The UPF0336 protein GEV09_07235 presented a binder with two kinds of chemistry at one site. An exposed strand edge offered backbone groups for hydrogen bonding, while the neighbouring helices offered a largely hydrophobic surface bordered by charged side chains. A minibinder of 84 residues had to align with the first while fitting against the second. Every structure and binding outcome described here was computed, and none was measured.

Target sequence: MPLDSSFIGRSYPPTAAYSVGREKIREFADAIGDDDPVLRDADAARAAGHRDVIAPPTFAIVVSLRSWQTLLDDPELGLDYSRVVHREQSFTHHRPIRAGDELVTTVHVDDIRSAAGNDFLTVRSEVADASGEPVTTARSTLVARGTSDQQGSA

Starting binder sequence: MIDVEKYEPKIYENKKGEFELHAEHPVETEWPDGYPPNLKARIAPLIKKFKTKEEAEKFIEENEELIEKEFEKFQERLHEVVFG

Modelled complex:
Amino acid sequence: MPLDSSFIGRSYPPTAAYSVGREKIREFADAIGDDDPVLRDADAARAAGHRDVIAPPTFAIVVSLRSWQTLLDDPELGLDYSRVVHREQSFTHHRPIRAGDELVTTVHVDDIRSAAGNDFLTVRSEVADASGEPVTTARSTLVARGTSDQQGSA
Amino acid sequence: MIDVEKYEPKIYENKKGEFELHAEHPVETEWPDGYPPNLKARIAPLIKKFKTKEEAEKFIEENEELIEKEFEKFQERLHEVVFG
Repeated sequence: MPLDSSFIGRSYPPTAAYSVGREKIREFADAIGDDDPVLRDADAARAAGHRDVIAPPTFAIVVSLRSWQTLLDDPELGLDYSRVVHREQSFTHHRPIRAGDELVTTVHVDDIRSAAGNDFLTVRSEVADASGEPVTTARSTLVARGTSDQQGSA
Repeated sequence: MIDVEKYEPKIYENKKGEFELHAEHPVETEWPDGYPPNLKARIAPLIKKFKTKEEAEKFIEENEELIEKEFEKFQERLHEVVFG
């Protein structure tokens, strides 16, 4: 079944705050193979002008993926995540995420398009700090596959 | 299959003059007001380092299956980091 285009423009309640820790930053930096000292050594980060260890630019994926829970749980949207493939990802940063941040994310459905039995969903996560100041906008294009496969084929 | 790319091989020169091969999930990153961090803007494992770009390019041509397997292992590891 195609996703309902009336969901275009829908937003979901902000998440509970996500506390950014130095150890999660280190784990992520290790996983992507980035050994820059600003990602793991607070003295190096401060010498570079940051308040604390900063996260790699793509660390926002940790926050944005966790933020999708409300969207995935929406029974009216009915998105079957088992059929979802991640197609495109972008980030627009206002500042680096750093250790000590408390991040709150609001998820938006920016677009839904249907083609060839698939739905293309554009999701935008607006990540803000505890004061409400914007930190990062993450955009993801997801393909919900096989929405027409339920029409009795096989 | 839907045109969803698992990865794109990318070669980067590091500060030591070495050439790093990564299996990169395509990610675009923008910074306002010309604040370009020197940090890696990618979600990808380091596969291998080479002394020349030509060696890295040849490795890509000859080792497609190995690179694909490393990207798959990386995706599993990243999922554990994100959700663990």

In the starting model, the binder's third strand paired with the target's edge from Gln89 to His93. The following binder loop crossed target Pro57 and Thr58, and the binder's second helix lay over target Phe28, Ala31, Val62 and Leu65. Each step edited the current lead, meaning the best design up to that point.

## Step 1: L39V

With L39V, binding was expected to stay about level with the starting design, which remained the current lead. In the binder loop, Leu39 had touched the target's Asp36, Leu39, Ile54 and Pro57. The shorter valine gave up Asp36 and Ile54 but reached Pro56, while binder Tyr35 and Pro36 made new contacts nearby. The loop appeared to compensate for the smaller side chain.

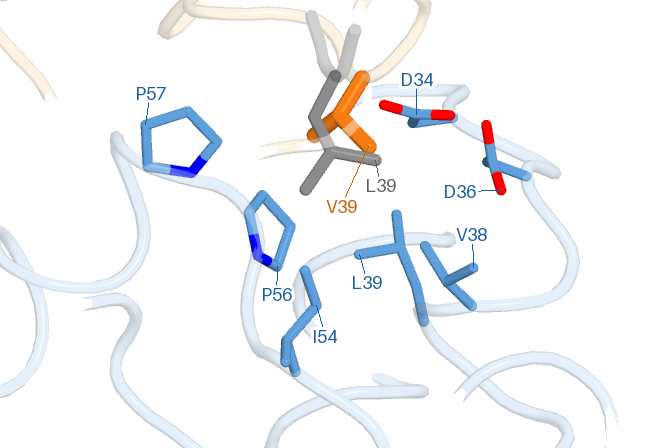
L39V, with the old side chain in gray, the new one in orange, and target residues including Leu39, Ile54 and Pro57 in blue. In every panel, a dashed line is a polar contact in that particular model; the description keeps to bonds found in a majority of the models.

## Step 2: P32H

There was reason to expect that P32H made binding neither stronger nor weaker, and it was not kept. Binder Pro32, just beyond the paired strand, had rested against target His93 and His94. Histidine, which has the backbone NH that proline lacks, added a backbone hydrogen bond with His93 and a contact with Thr92. Extending the pairing this way brought no evident benefit.

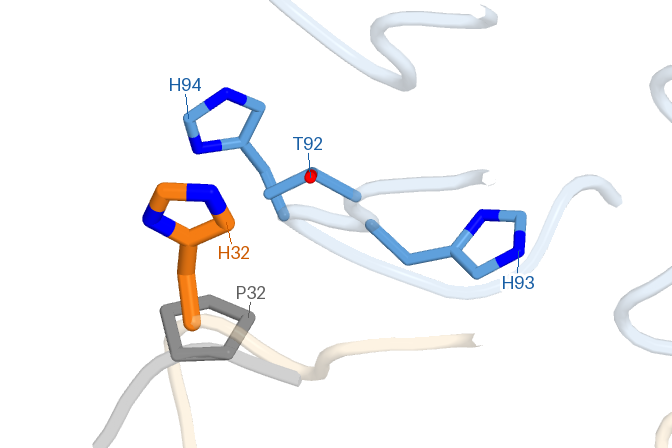
P32H beside target Thr92, His93 and His94.

## Step 3: V4F

V4F greatly strengthened predicted binding, and this variant became the current lead. Val4, in the binder's N-terminal loop, had only grazed target His86, whereas phenylalanine lay against both His86 and Ile61. The larger ring probably helped by filling the space between the target's strand and helix. Elsewhere, binder Val27 gained target Thr58, and binder Leu39 left the target's Asp36 and Leu39.

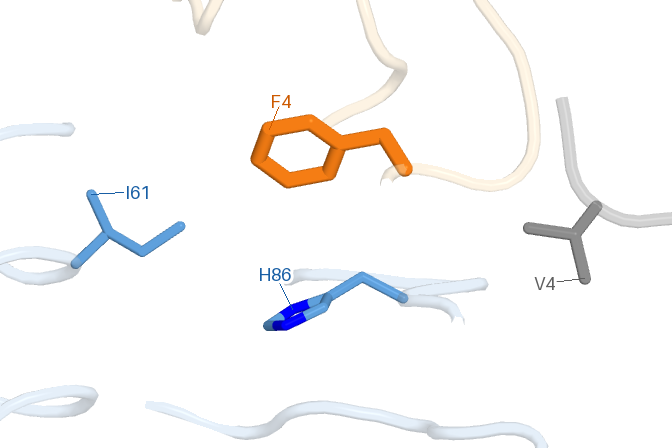
V4F with target Ile61 and His86, the old binder superimposed on the new pose.

## Step 4: D3K and P32S

Once D3K and P32S were included, binding was expected to increase over the current lead, and both were carried forward. Binder Lys3 kept the backbone hydrogen bond that aspartate had made with target His86 and added contact with Val85. Binder Ser32 still touched target His94, now hydrogen bonding to it and to the His93 backbone. Either edit could have supplied the gain, although step 2 suggested that the His93 bond alone was insufficient.

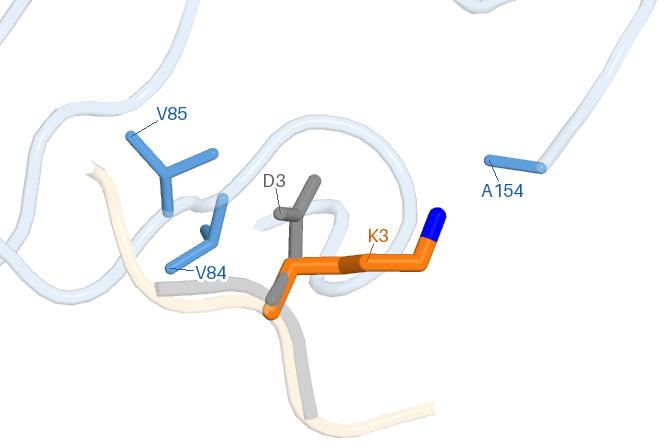
D3K near target Val84 and Val85.

## Step 5: T29Y

The models gave reason to expect weaker binding from T29Y, so it was set aside. Thr29, in the binder's paired strand, had made only glancing contact with target Phe91 and His93. Tyrosine settled against Phe91, but binder Trp31 lost target Arg95 and Pro96, and binder Lys3 lost target Val85. Accommodating the ring may have cost more than its own contact repaid.

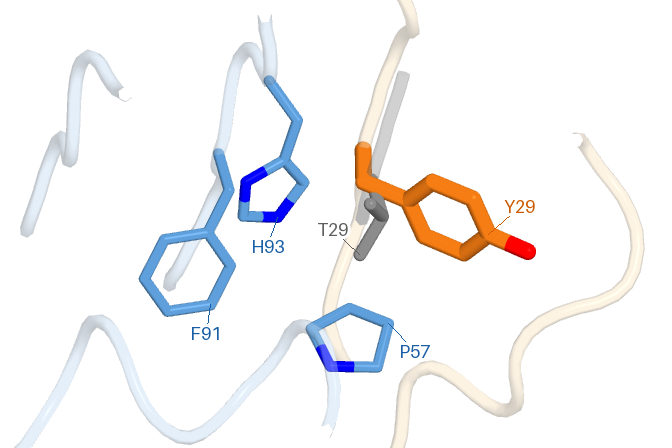
T29Y among target Pro57, Phe91 and His93.

## Step 6: V82Y

V82Y sharply weakened predicted binding and was dropped. Near the end of the binder's second helix, Val82 had nestled against target Val62 and Leu65 while its backbone hydrogen bonded to Arg66. Tyrosine kept Val62 and reached Phe59, but lost both Leu65 and the hydrogen bond. Contacts also shifted at the binder's N-terminus and strand, suggesting that the ring was too large to fit without disturbing the wider interface.

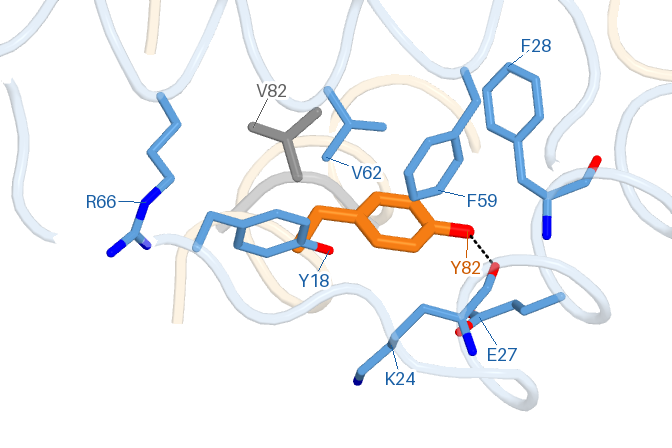
V82Y with target residues including Phe28, Phe59, Val62 and Arg66.

## Step 7: E28D

For the E28D variant, binding was expected to match that of the current lead, which stayed in place. Like glutamate, binder Asp28 paired through its backbone with target Gln89 and Phe91, and it also touched Ser90. Shortening the side chain probably mattered little because the main chain held this position.

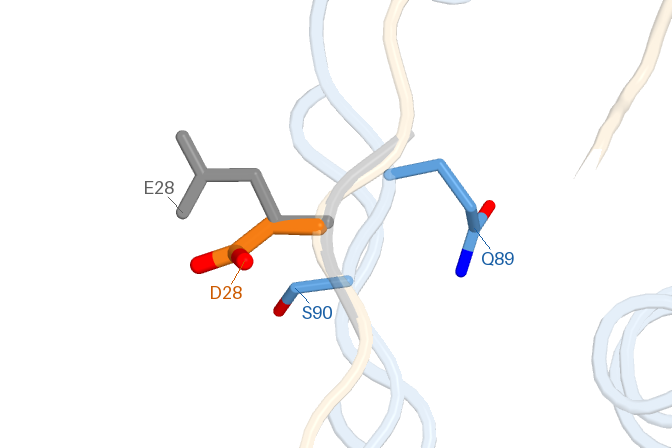
E28D opposite target Gln89 and Ser90.

## Step 8: F4D and E30R

There was reason to expect much weaker binding with F4D and E30R together, and neither was kept. Binder Asp4 hydrogen bonded to target His86 but gave up the ring's packing against that residue and Ile61. Binder Arg30 preserved the strand pairing and the hydrogen bond to target Thr92, yet brought a positive charge close to target Arg139. Step 3 made the missing ring a likely cause, though repulsion may have contributed.

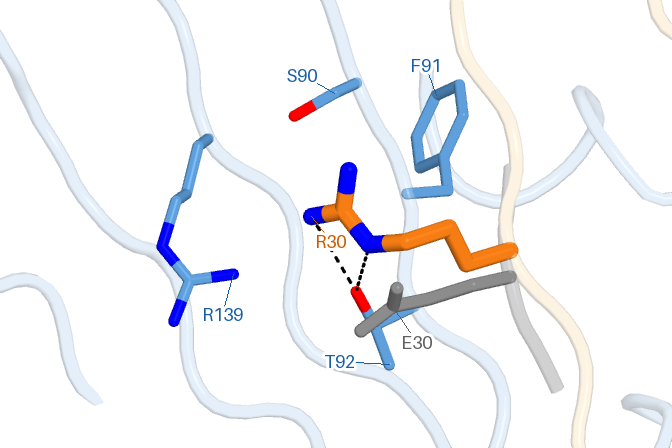
E30R with target Ser90, Phe91, Thr92 and Arg139.

## Step 9: L78F and V81I

L78F with V81I weakened modelled binding, leaving the current lead unchanged. In the binder's second helix, Leu78 had touched target Phe28, and phenylalanine extended to Ile61 and Leu65 as well. Binder Ile81 retained valine's contacts with target Lys24, Glu27 and Phe28. Meanwhile, binder Ile2 and Phe83 both lost target Leu65, so the new ring may have displaced its neighbours, but neither edit was tested alone.

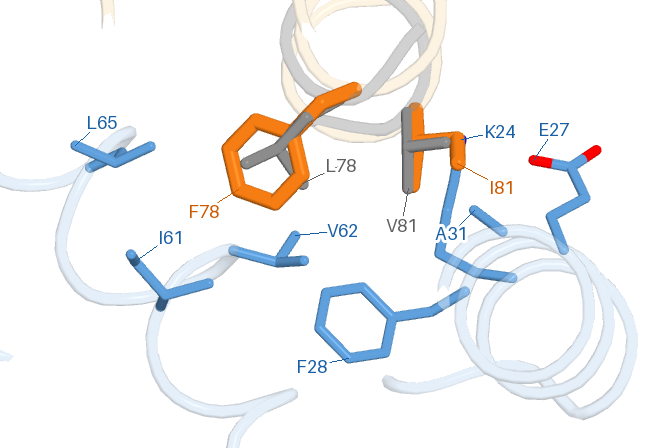
L78F and V81I against target residues including Lys24, Phe28, Ile61 and Leu65.

## Step 10: A44G and V81I

With A44G and V81I, binding was expected to increase, and this variant became the current lead. Binder Gly44, like alanine, only skimmed target Ala31 and Ile32. Binder Ile81 kept its backbone hydrogen bond to target Lys24 and its contact with Glu27, while trading Phe28 for packing against Lys24 and Val62.

Binder His25 also gained a hydrogen bond to the backbone of target Arg87, and binder Arg42 reached target Ile32. Glycine may have let the loop settle, or isoleucine may have fitted better with Leu78 retained; their contributions could not be separated.

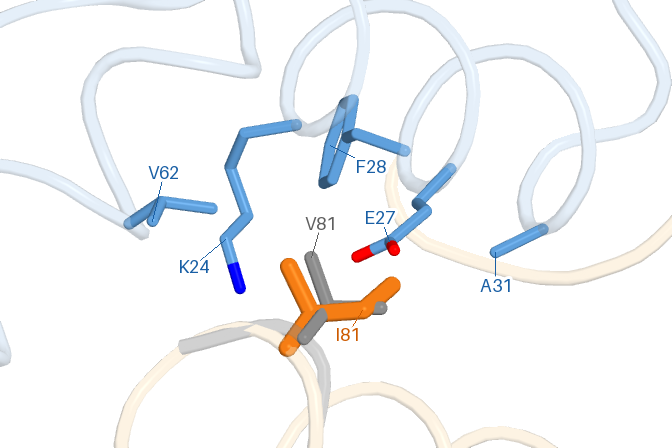
V81I with target Lys24, Glu27, Phe28, Ala31 and Val62.

## Step 11: E28V

There was no reason to expect appreciably stronger or weaker binding from E28V, and it was not adopted. Binder Val28 maintained the backbone pairing with target Gln89 and Phe91 and added contact with Ser90, so the negative charge seemed dispensable. The bond from binder His25 to target Arg87 disappeared without evident cost.

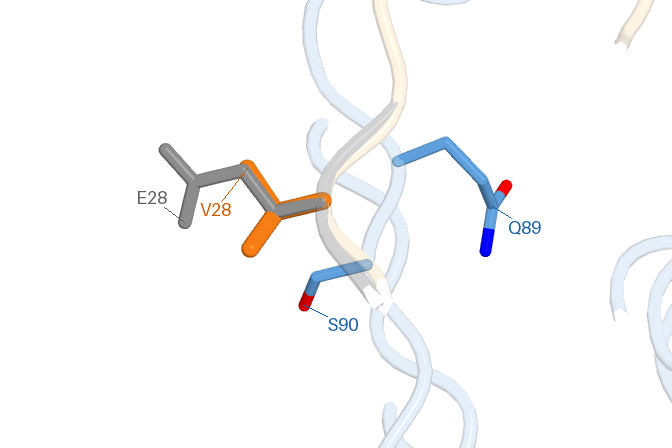
E28V alongside target Gln89 and Ser90.

## Step 12: M1Q and E30D

M1Q and E30D left predicted binding essentially unchanged, and the current lead stood. The binder's first residue remained at the fringe of target Tyr81. Binder Asp30 lost glutamate's hydrogen bond and packing with target Thr92 but kept the backbone bonds to Phe91 and His93, again suggesting that the main chain mattered most here.

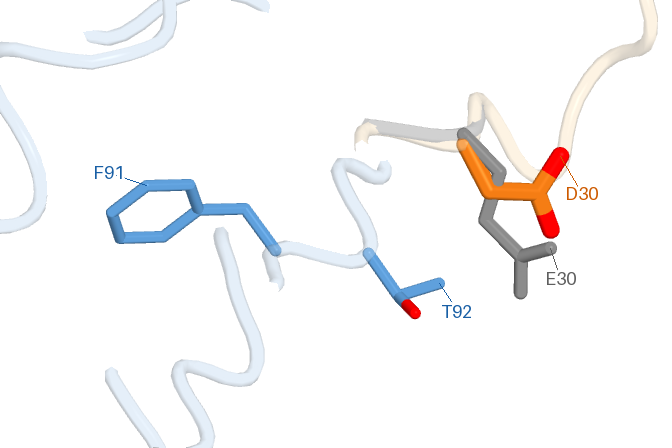
E30D next to target Phe91 and Thr92.

## Step 13: G44V

Once G44V was introduced, binding was expected to fall far below that of the current lead, so glycine stayed. Binder Val44 still scarcely reached target Ala31 and Ile32, and its own contacts did not explain the decline. Around it, binder Arg42 lost target Ile32, and binder Ile43 exchanged target Gln89 for Ile61. A branched side chain plausibly hindered a loop conformation that glycine, and perhaps alanine, could accommodate.

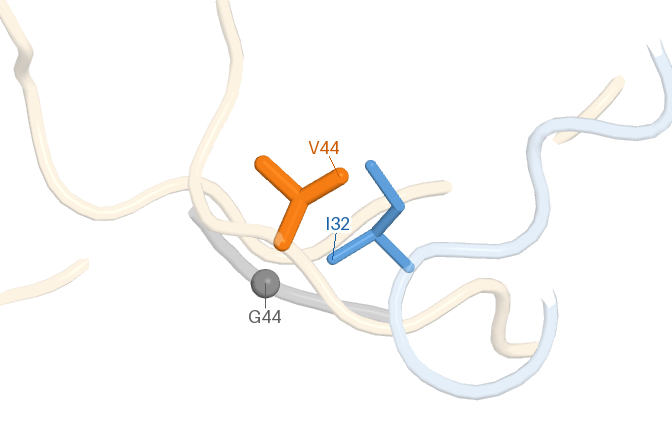
G44V near target Ile32.

## Step 14: M1V and V82A

The models suggested that M1V with V82A made binding neither stronger nor weaker, and the pair was not carried forward. Binder Val1 was as peripheral to target Tyr81 as methionine had been. Binder Ala82 lost packing with target Arg66 but kept the backbone hydrogen bond to it, along with the Val62 and Leu65 contacts. Binder Leu78 gained target Ile61 and Leu65, possibly making up for the smaller side chain.

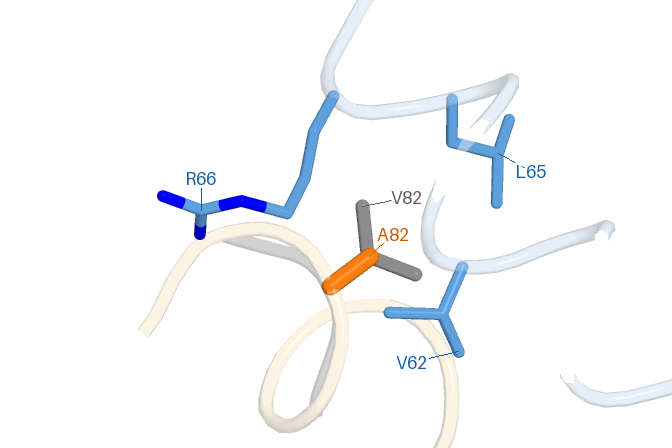
V82A facing target Val62, Leu65 and Arg66.

## Step 15: E30V and F74V

E30V and F74V left computed binding about where it was, and neither was retained. Binder Val30 held the strand pairing while losing target Thr92. In the binder's second helix, Phe74 had covered target Ala31 and Ile32, whereas valine merely brushed Ala31. That aromatic contact appeared nonessential, unless the two edits offset each other.

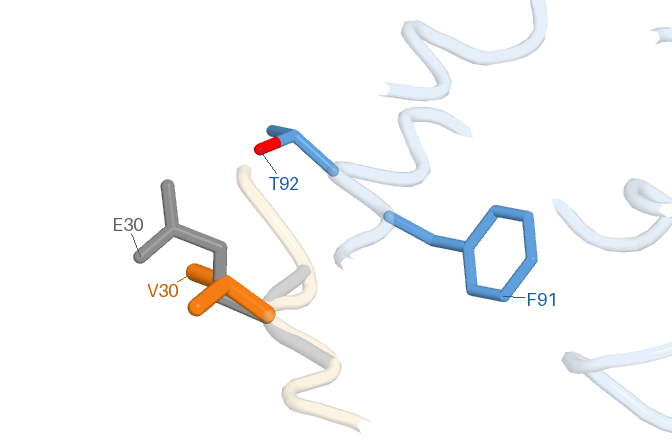
E30V beside target Phe91 and Thr92.

## Step 16: E5Y and E28L

With E5Y and E28L, binding was expected to stay level, and the current lead was kept. Binder Tyr5 lost glutamate's salt bridge with target Arg87 but still lay against that residue and bonded to the His86 backbone. Binder Leu28 preserved the strand pairing, although binder Glu30 lost target Thr92. The salt bridge either contributed little or was compensated for by the new side chains.

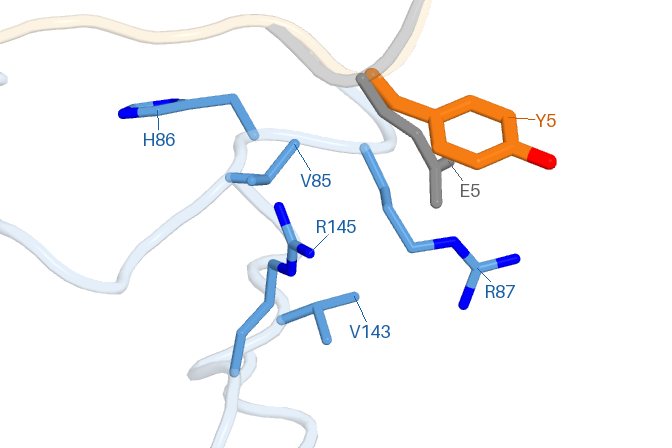
E5Y with target residues including Val85, His86 and Arg87.

## The best design and what the target favored

The best design came from step 10 and carried D3K, V4F, P32S, A44G and V81I. Its predicted binding was far better than that of the starting design, and its interface was modelled with confidence.

Final binder sequence: MIKFEKYEPKIYENKKGEFELHAEHPVETEWSDGYPPNLKARIGPLIKKFKTKEEAEKFIEENEELIEKEFEKFQERLHEIVFG

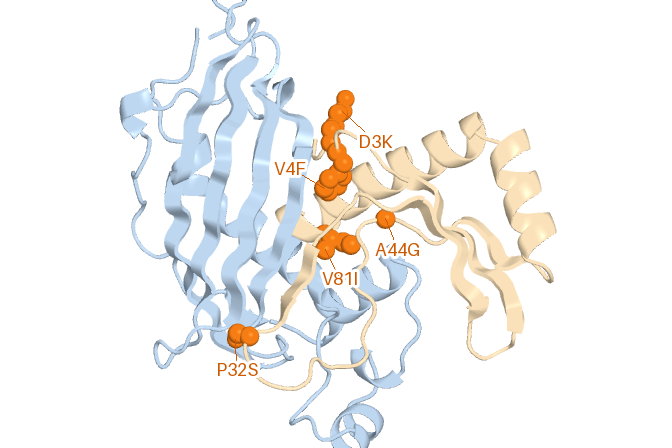
The final complex, with the target in pale blue, the binder in pale orange, and side chains that differ from the start as orange spheres.

The predictions most clearly favored a large hydrophobic side chain, here phenylalanine, at binder position 4, between target Ile61 and His86. Backbone pairing ran from binder positions 3 and 5 to target His86, and from positions 28, 30 and 32 to the target's Gln89 to His93 edge, with binder Val27 and Trp31 packed alongside. Positions 28 and 30 accepted both acidic and aliphatic side chains. Binder Lys3 with Ser32, and Gly44 with Ile81, were favored as pairs.

Against the target's helices, the predictions favored aliphatic residues on the binder: leucine at 78, isoleucine at 81, and valine or alanine at 82. They disfavored tyrosine at 29 or 82 and valine at 44. On the less direct evidence of paired edits, they also argued against aspartate at 4, phenylalanine at 78, and arginine at 30 beside target Arg139.